The starting design is a 116-residue nanobody (VHH) modelled against a largely helical face of the core-binding domain of the tyrosine recombinase XerC from Methylobacterium nodulans. Nothing here is measured at the bench: structures and effects on binding are all computed.

Target sequence: PDLREAAAAWLAVLKTERRFSENTVEAYGRDLRQFLAHLARSGAAPDIPALVALKPRDLRAFMAARRAEGVSGRSLMRALAALRSFARHLD

Starting design: QLQLVESGGGLVQAGGSLRLSCTASGSPRWMGWFRQGPGKEREFVAVINVNRPRTYYVDSVKGRFTISRDNAKNTLYLQMNSLKSEDTAVYYCAAIRFRSLPEYYWGKGTRVTVSS

Numbering runs sequentially along each chain and follows no antibody scheme. In the starting pose, the binder loop from R97 to Y104 lies across a mostly nonpolar target patch that includes L51, V52, L54, P56, L59, A87 and L90. Binder W30, F34, F44 and V47 cover target I48, P49 and V52. Among the polar contacts, binder R29 and R97 meet target D91, while binder R54 and Y56 reach target D2. Each mutant is built on the running best, initially this design.

## Mutant 1

The mutations are R to P at position 97 and Y to F at position 104. Binder R97 forms a salt bridge with target D91, and binder Y104 hydrogen-bonds to the backbone of target V52 and L54. If the binder undergoes both, its complex is predicted to form far less readily. No reliable pose emerges. Proline removes a charge and may distort the loop, while phenylalanine lacks the hydroxyl, and either could be responsible.

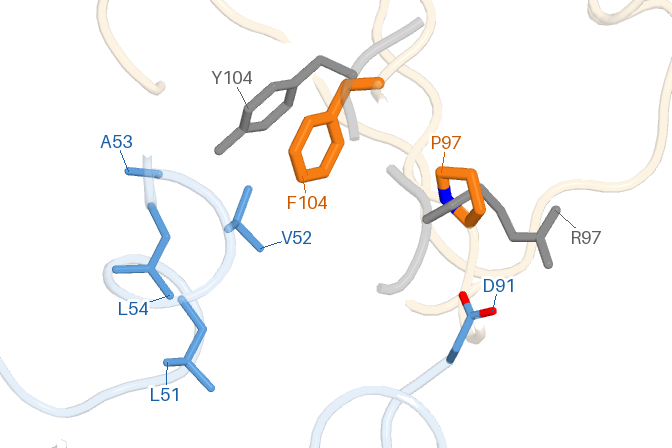
R to P at 97 and Y to F at 104, laid onto the earlier pose, with old side chains gray, new ones orange and target V52, L54 and D91 blue. Dashes in these pictures mark polar contacts in a single prediction; the discussion ignores those that don't recur across predictions.

## Mutant 2

The mutation is F to L at position 98, where the ring touches target L51, V52, A87, L90 and D91. Carrying it, the binder forms a predicted interaction weaker than that of the running best. Leucine keeps the backbone hydrogen bond to target D91 but no longer reaches L51 or V52, so it probably underfills the site in this background.

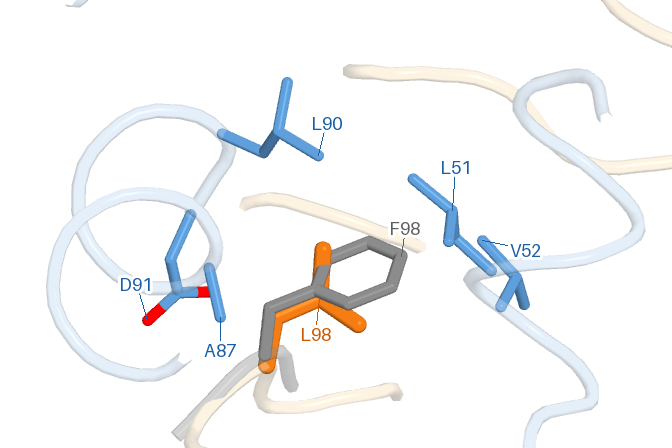
F to L at 98, among target L51, V52, A87, L90 and D91.

## Mutant 3

Y to H at position 56 is paired with F to V at position 98. Binder Y56 hydrogen-bonds to target D2 and rests against I48 and P49, while binder F98 spans the patch between target V52 and L90. Against the running best, the pair likely loses on predicted binding by a wide margin. The model cannot place this mutant with confidence. Shrinking both side chains plausibly costs too much nonpolar contact.

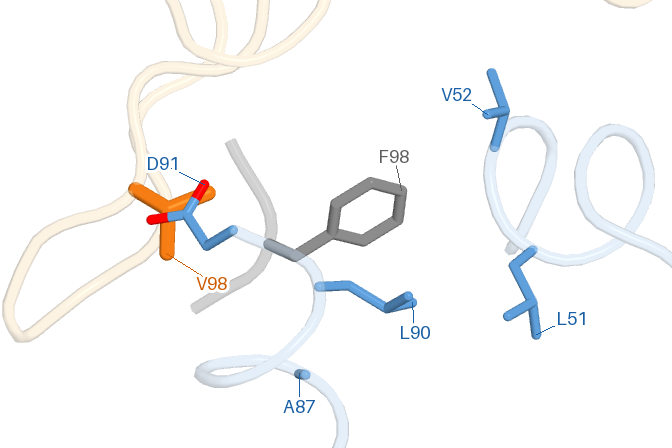
F to V at 98, laid onto the earlier pose beside target V52, A87 and L90.

## Mutant 4

The mutation is L to I at position 101, which touches target P56 and L59. Our model suggests that it has essentially no effect on recognition of the target. Isoleucine keeps target P56 and exchanges L59 for K55, apparently an even trade. It is not carried forward.

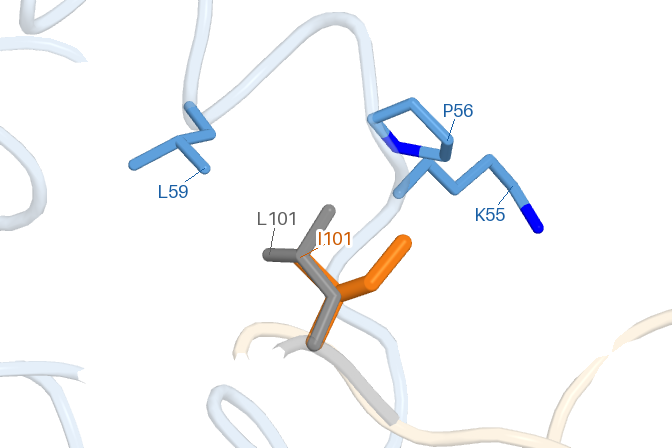
L to I at 101, near target K55, P56 and L59.

## Mutant 5

W to Y at position 30 comes with S to H at position 100. Binder W30 lies against target I48 and hydrogen-bonds to the L90 backbone, while binder S100 hydrogen-bonds to target R84. The computed affinity of this mutant, set against the running best, comes out far behind. Its pose is too uncertain to read. Tyrosine may not span the same gap as tryptophan, or histidine may fit poorly beside the target arginine.

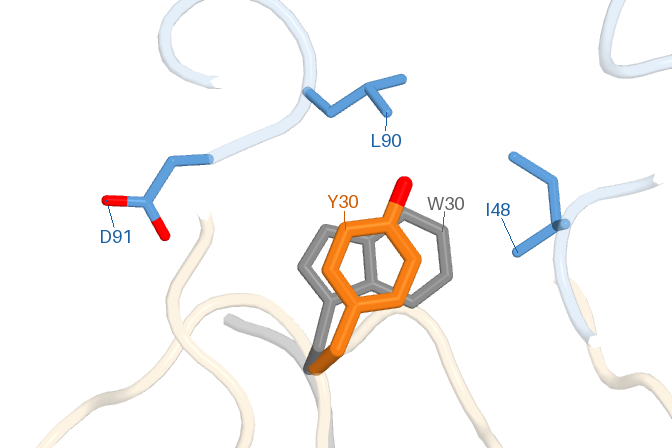
W to Y at 30, with target I48, L90 and D91.

## Mutant 6

The mutations are R to I at position 29 and F to Y at position 98. Binder R29 hydrogen-bonds to the backbone of target D91, and binder F98 occupies the adjoining nonpolar patch. Incorporating both is expected to reduce affinity sharply. There is no dependable pose. Isoleucine's side chain cannot hydrogen-bond, and tyrosine may bury a hydroxyl among nonpolar groups, but their effects are not separated.

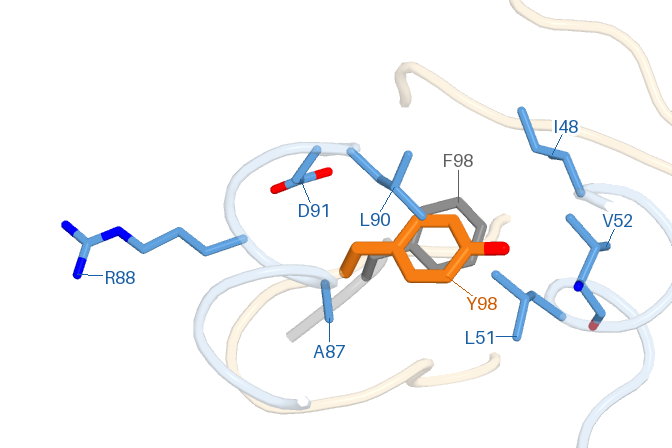
F to Y at 98, among target L51, V52, A87 and L90.

## Mutant 7

The mutation is S to V at position 100, replacing the hydroxyl that bonds to target R84. If the binder undergoes this change, its complex is predicted to form more readily. Valine nestles against target L59, L83 and R84. This largely nonpolar spot probably rewards a compact hydrophobe more than a hydrogen bond. The mutant becomes the running best, and some neighbouring contacts shift with it.

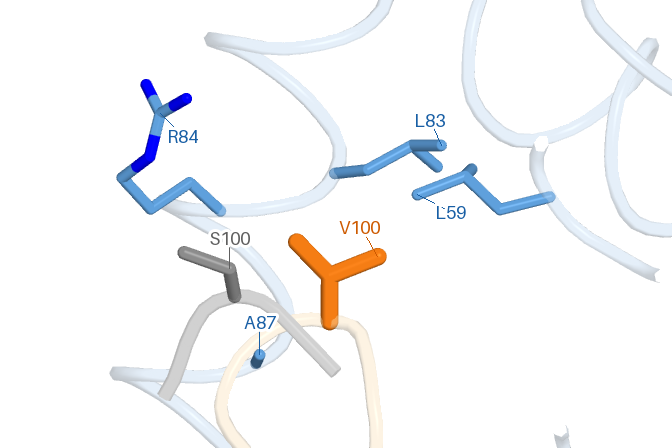
S to V at 100, beside target L59, L83 and R84.

## Mutant 8

R to E at position 29 is combined with P to A at position 102. Binder R29 now leans on target D91, and binder P102 on target V52 and L54. Carrying both, the binder forms a modelled interaction much weaker than that of the running best. Glutamate only grazes target L90 and D91, and alanine retains just V52. Repulsion from target D91 and a looser loop without proline are both plausible causes.

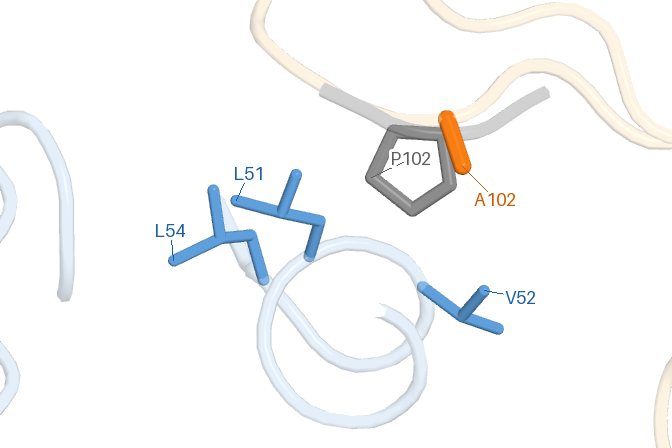
P to A at 102, with target L51, V52 and L54.

## Mutant 9

The mutation is R to T at position 54, where arginine forms a salt bridge with target E5. Against the running best, it likely ties on predicted binding and is not kept. Threonine makes no lasting contact with the target. The bridge seems to add little, perhaps because water competes for both charges.

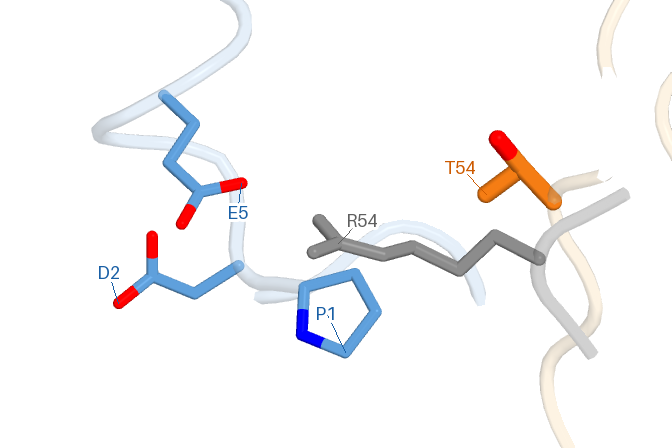
R to T at 54, near target P1, D2 and E5.

## Mutant 10

The mutation is Y to M at position 56, where tyrosine hydrogen-bonds to target D2 and covers I48 and P49. Our model suggests that it severely hinders recognition of the target. Methionine still touches target I48 and P49 but loses D2 entirely. Nonpolar contact alone seems insufficient here, and a rigid ring with a hydrogen-bond donor probably suits the site better.

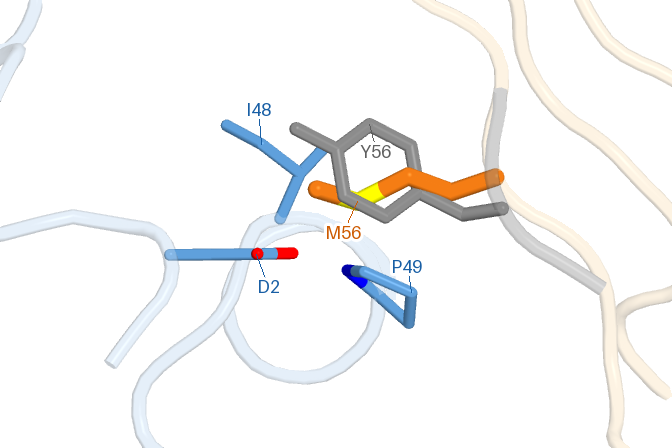
Y to M at 56, with target D2, I48 and P49.

## Mutant 11

The mutation is Y to W at position 104, which rests on target V52 and hydrogen-bonds to its backbone. The predicted affinity, set against the running best, comes out far behind. Tryptophan keeps both interactions and adds target A53, but binder I96 loses target V52 and binder L101 loses target K55. The larger ring may displace the loop, though these modest changes hardly explain so large a drop.

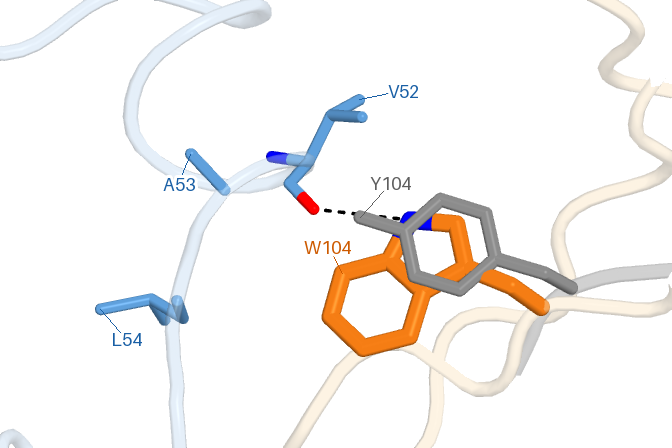
Y to W at 104, beside target V52, A53 and L54.

## Mutant 12

The mutation is R to N at position 54, again replacing the partner of target E5. Incorporating it is not expected to alter affinity appreciably, and the running best stays. Like threonine, asparagine finds no stable contact, which supports the view that this salt bridge is dispensable.

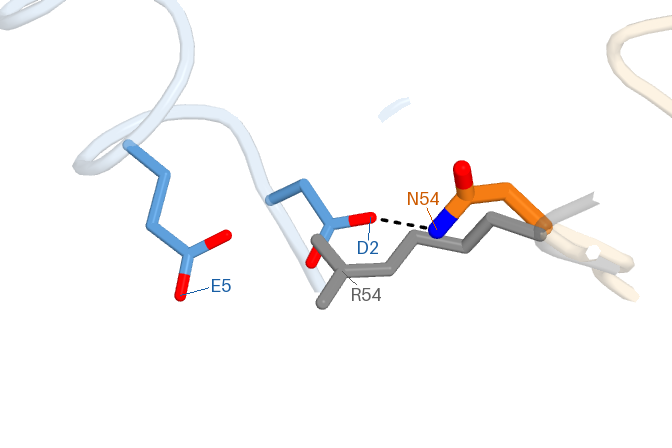
R to N at 54, near target D2 and E5.

## Mutant 13

Y to W at position 56 accompanies L to F at position 101. Binder Y56 meets target D2, I48 and P49, while binder L101 lies along target L54, K55, P56 and L59. With both changes, the complex is predicted to form less readily. Tryptophan preserves the tyrosine's contacts, including the hydrogen bond. Phenylalanine holds only target P56, and binder V100 loses target L83. This hints at a poor fit at binder position 101, although neither mutation is tested alone.

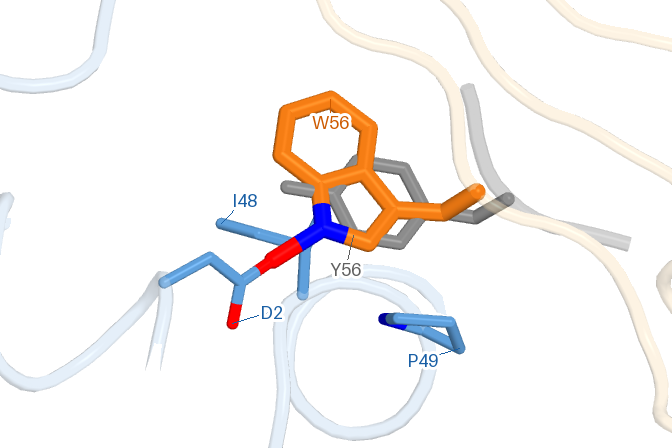
Y to W at 56, with target D2, I48 and P49.

## Mutant 14

The mutation is V to R at position 100, which sits against target L59, L83 and R84. Carrying it, the binder forms a computed interaction far weaker than that of the running best. Arginine touches only target R84, and binder L101 slips off target L54 and K55. The likely costs are lost hydrophobic contact and like charges placed side by side, which contacts gained elsewhere do not offset.

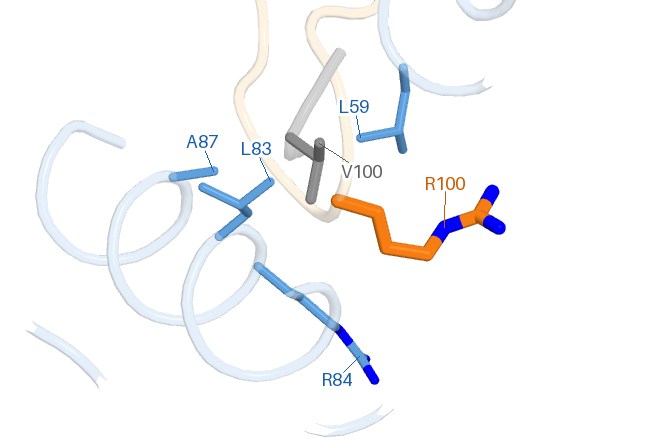
V to R at 100, among target L59, L83 and R84.

## Mutant 15

The mutation is Y to H at position 104, where tyrosine both touches and hydrogen-bonds to target V52. Against the running best, it likely ties on modelled binding and is not adopted. Histidine keeps the hydrogen bond without the packing, so a smaller donor seems adequate. Binder V100 loses target L59 and L83, perhaps balanced by gains such as binder V47 meeting target V52.

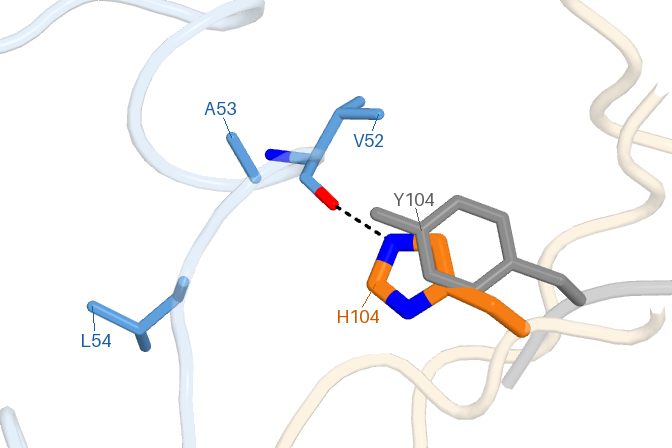
Y to H at 104, beside target V52, A53 and L54.

## Mutant 16

F to L at position 98 returns, now alongside binder V100. Here the ring touches target L51, V52, A87 and L90. Our model suggests that the mutation enhances recognition of the target, and it joins the running best. Leucine contacts target V52, L90 and D91 and keeps the backbone hydrogen bond, while binder V47 gains target V52 and binder I96 and Y104 stop packing there. Since the same mutation does worse in mutant 2, valine at 100 probably seats the loop in a way that suits the smaller side chain.

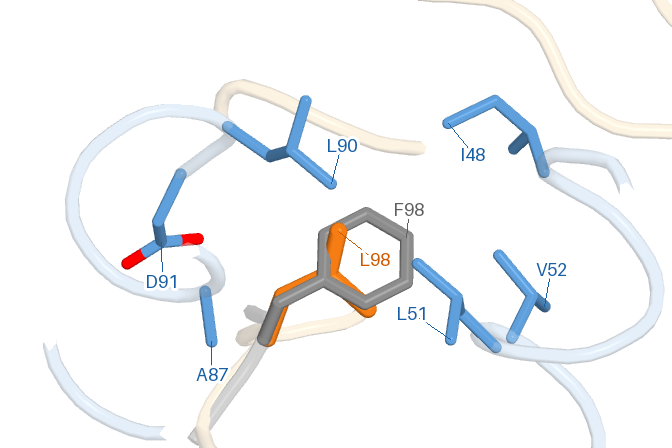
F to L at 98, with target V52, A87, L90 and D91.

## Mutant 17

The mutations are R to S at position 54 and V to W at position 100. Binder R54 now touches target P1, and binder V100 meets target L59, L83 and R84. The predicted affinity of this mutant comes out far behind the running best. Serine has no settled partner. Tryptophan trades target L83 for L80, and binder F34 loses target V52. Given the earlier tolerance at binder position 54, tryptophan's bulk is the likelier cause.

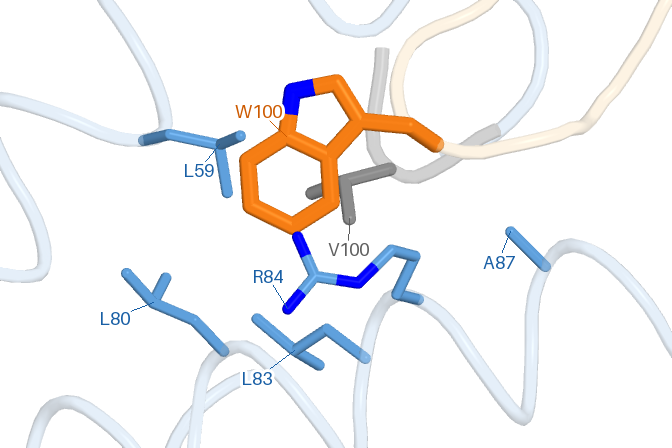
V to W at 100, among target L59, L80, L83 and R84.

## Mutant 18

R to H at position 29 is paired with V to W at position 100. Binder R29 hydrogen-bonds to the target D91 backbone, and binder V100 rests on target L59, L83 and R84. Incorporating both is predicted to reduce affinity greatly. Histidine touches target D91 without the bond, tryptophan again reaches target L80, and binder F34, F44 and V47 all lose target V52. The resemblance to mutant 17 suggests that tryptophan levers the binder away, though histidine may contribute.

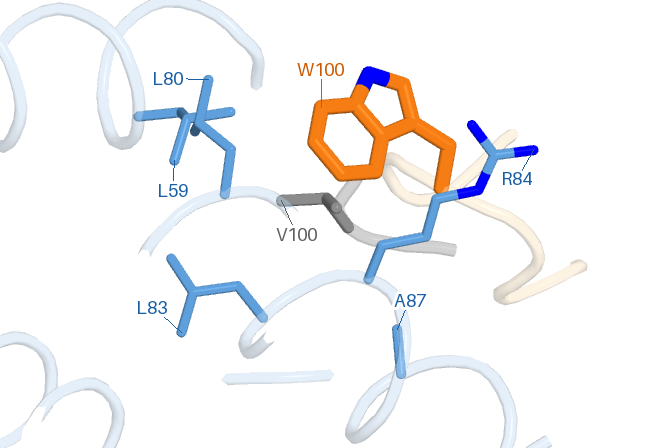
V to W at 100, beside target L59, L80, R84 and A87.

## Mutant 19

N to D at position 49 comes with L to I at position 101. Binder N49 has no persistent target contact, while binder L101 touches target L54, K55, P56 and L59. If the binder undergoes both, its complex is predicted to form more readily, and this mutant becomes the running best. Aspartate also lacks a steady partner, and isoleucine retains target L54, P56 and L59. Binder R99 gains a salt bridge with target D91 as binder R29 loses its hydrogen bond to that residue. The new bridge may help, but neither mutation can take the credit, since isoleucine is tested alone only in an earlier background, where it ties.

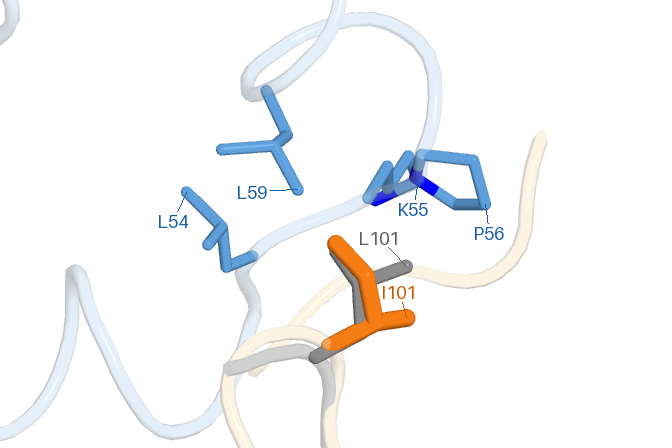
L to I at 101, along target L54, K55, P56 and L59.

## The overall best and what the target favors

The overall best is mutant 19, which carries N to D at position 49, F to L at position 98, S to V at position 100 and L to I at position 101. Its predicted binding is far better than that of the start, and its interface is modelled with confidence.

Final design: QLQLVESGGGLVQAGGSLRLSCTASGSPRWMGWFRQGPGKEREFVAVIDVNRPRTYYVDSVKGRFTISRDNAKNTLYLQMNSLKSEDTAVYYCAAIRLRVIPEYYWGKGTRVTVSS

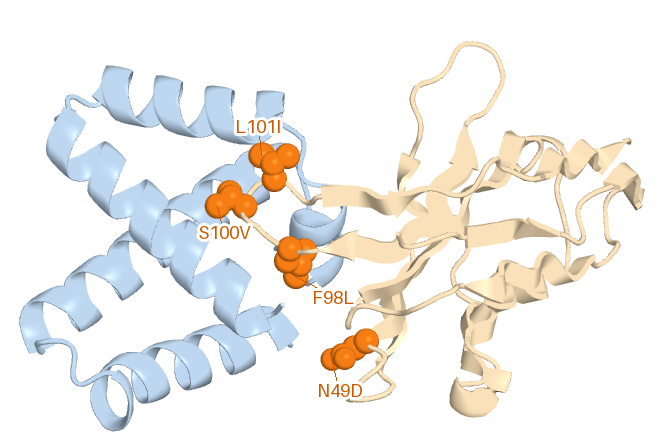
The whole final complex, with the target pale blue, the binder pale orange and side chains that differ from the start as orange spheres.

The predictions favor compact aliphatic side chains in the binder's long loop: valine at 100 against target L59, L83 and R84, leucine or isoleucine at 101 along target L54, P56 and L59, and, once that valine is present, leucine at 98 between target V52 and L90. They also favor hydrogen-bonding rings, with tyrosine at binder position 56 for target D2, and tyrosine or histidine at binder position 104 for the target V52 backbone.

The best model surrounds target D91 with binder R29, R97 and R99, and keeps binder W30 on target I48 and binder P102 on target V52 and L54, although none of these binder positions is tested alone. Binder position 54 tolerates small polar residues despite losing its salt bridge.

On the binder, the predictions disfavor arginine at 100, methionine at 56 and tryptophan at 104. Paired mutations also caution against tryptophan at 100, phenylalanine at 101 and removing the arginines near target D91. Positions 98 and 100 are best judged together, because the preferred side chain at 98 depends on what sits at 100.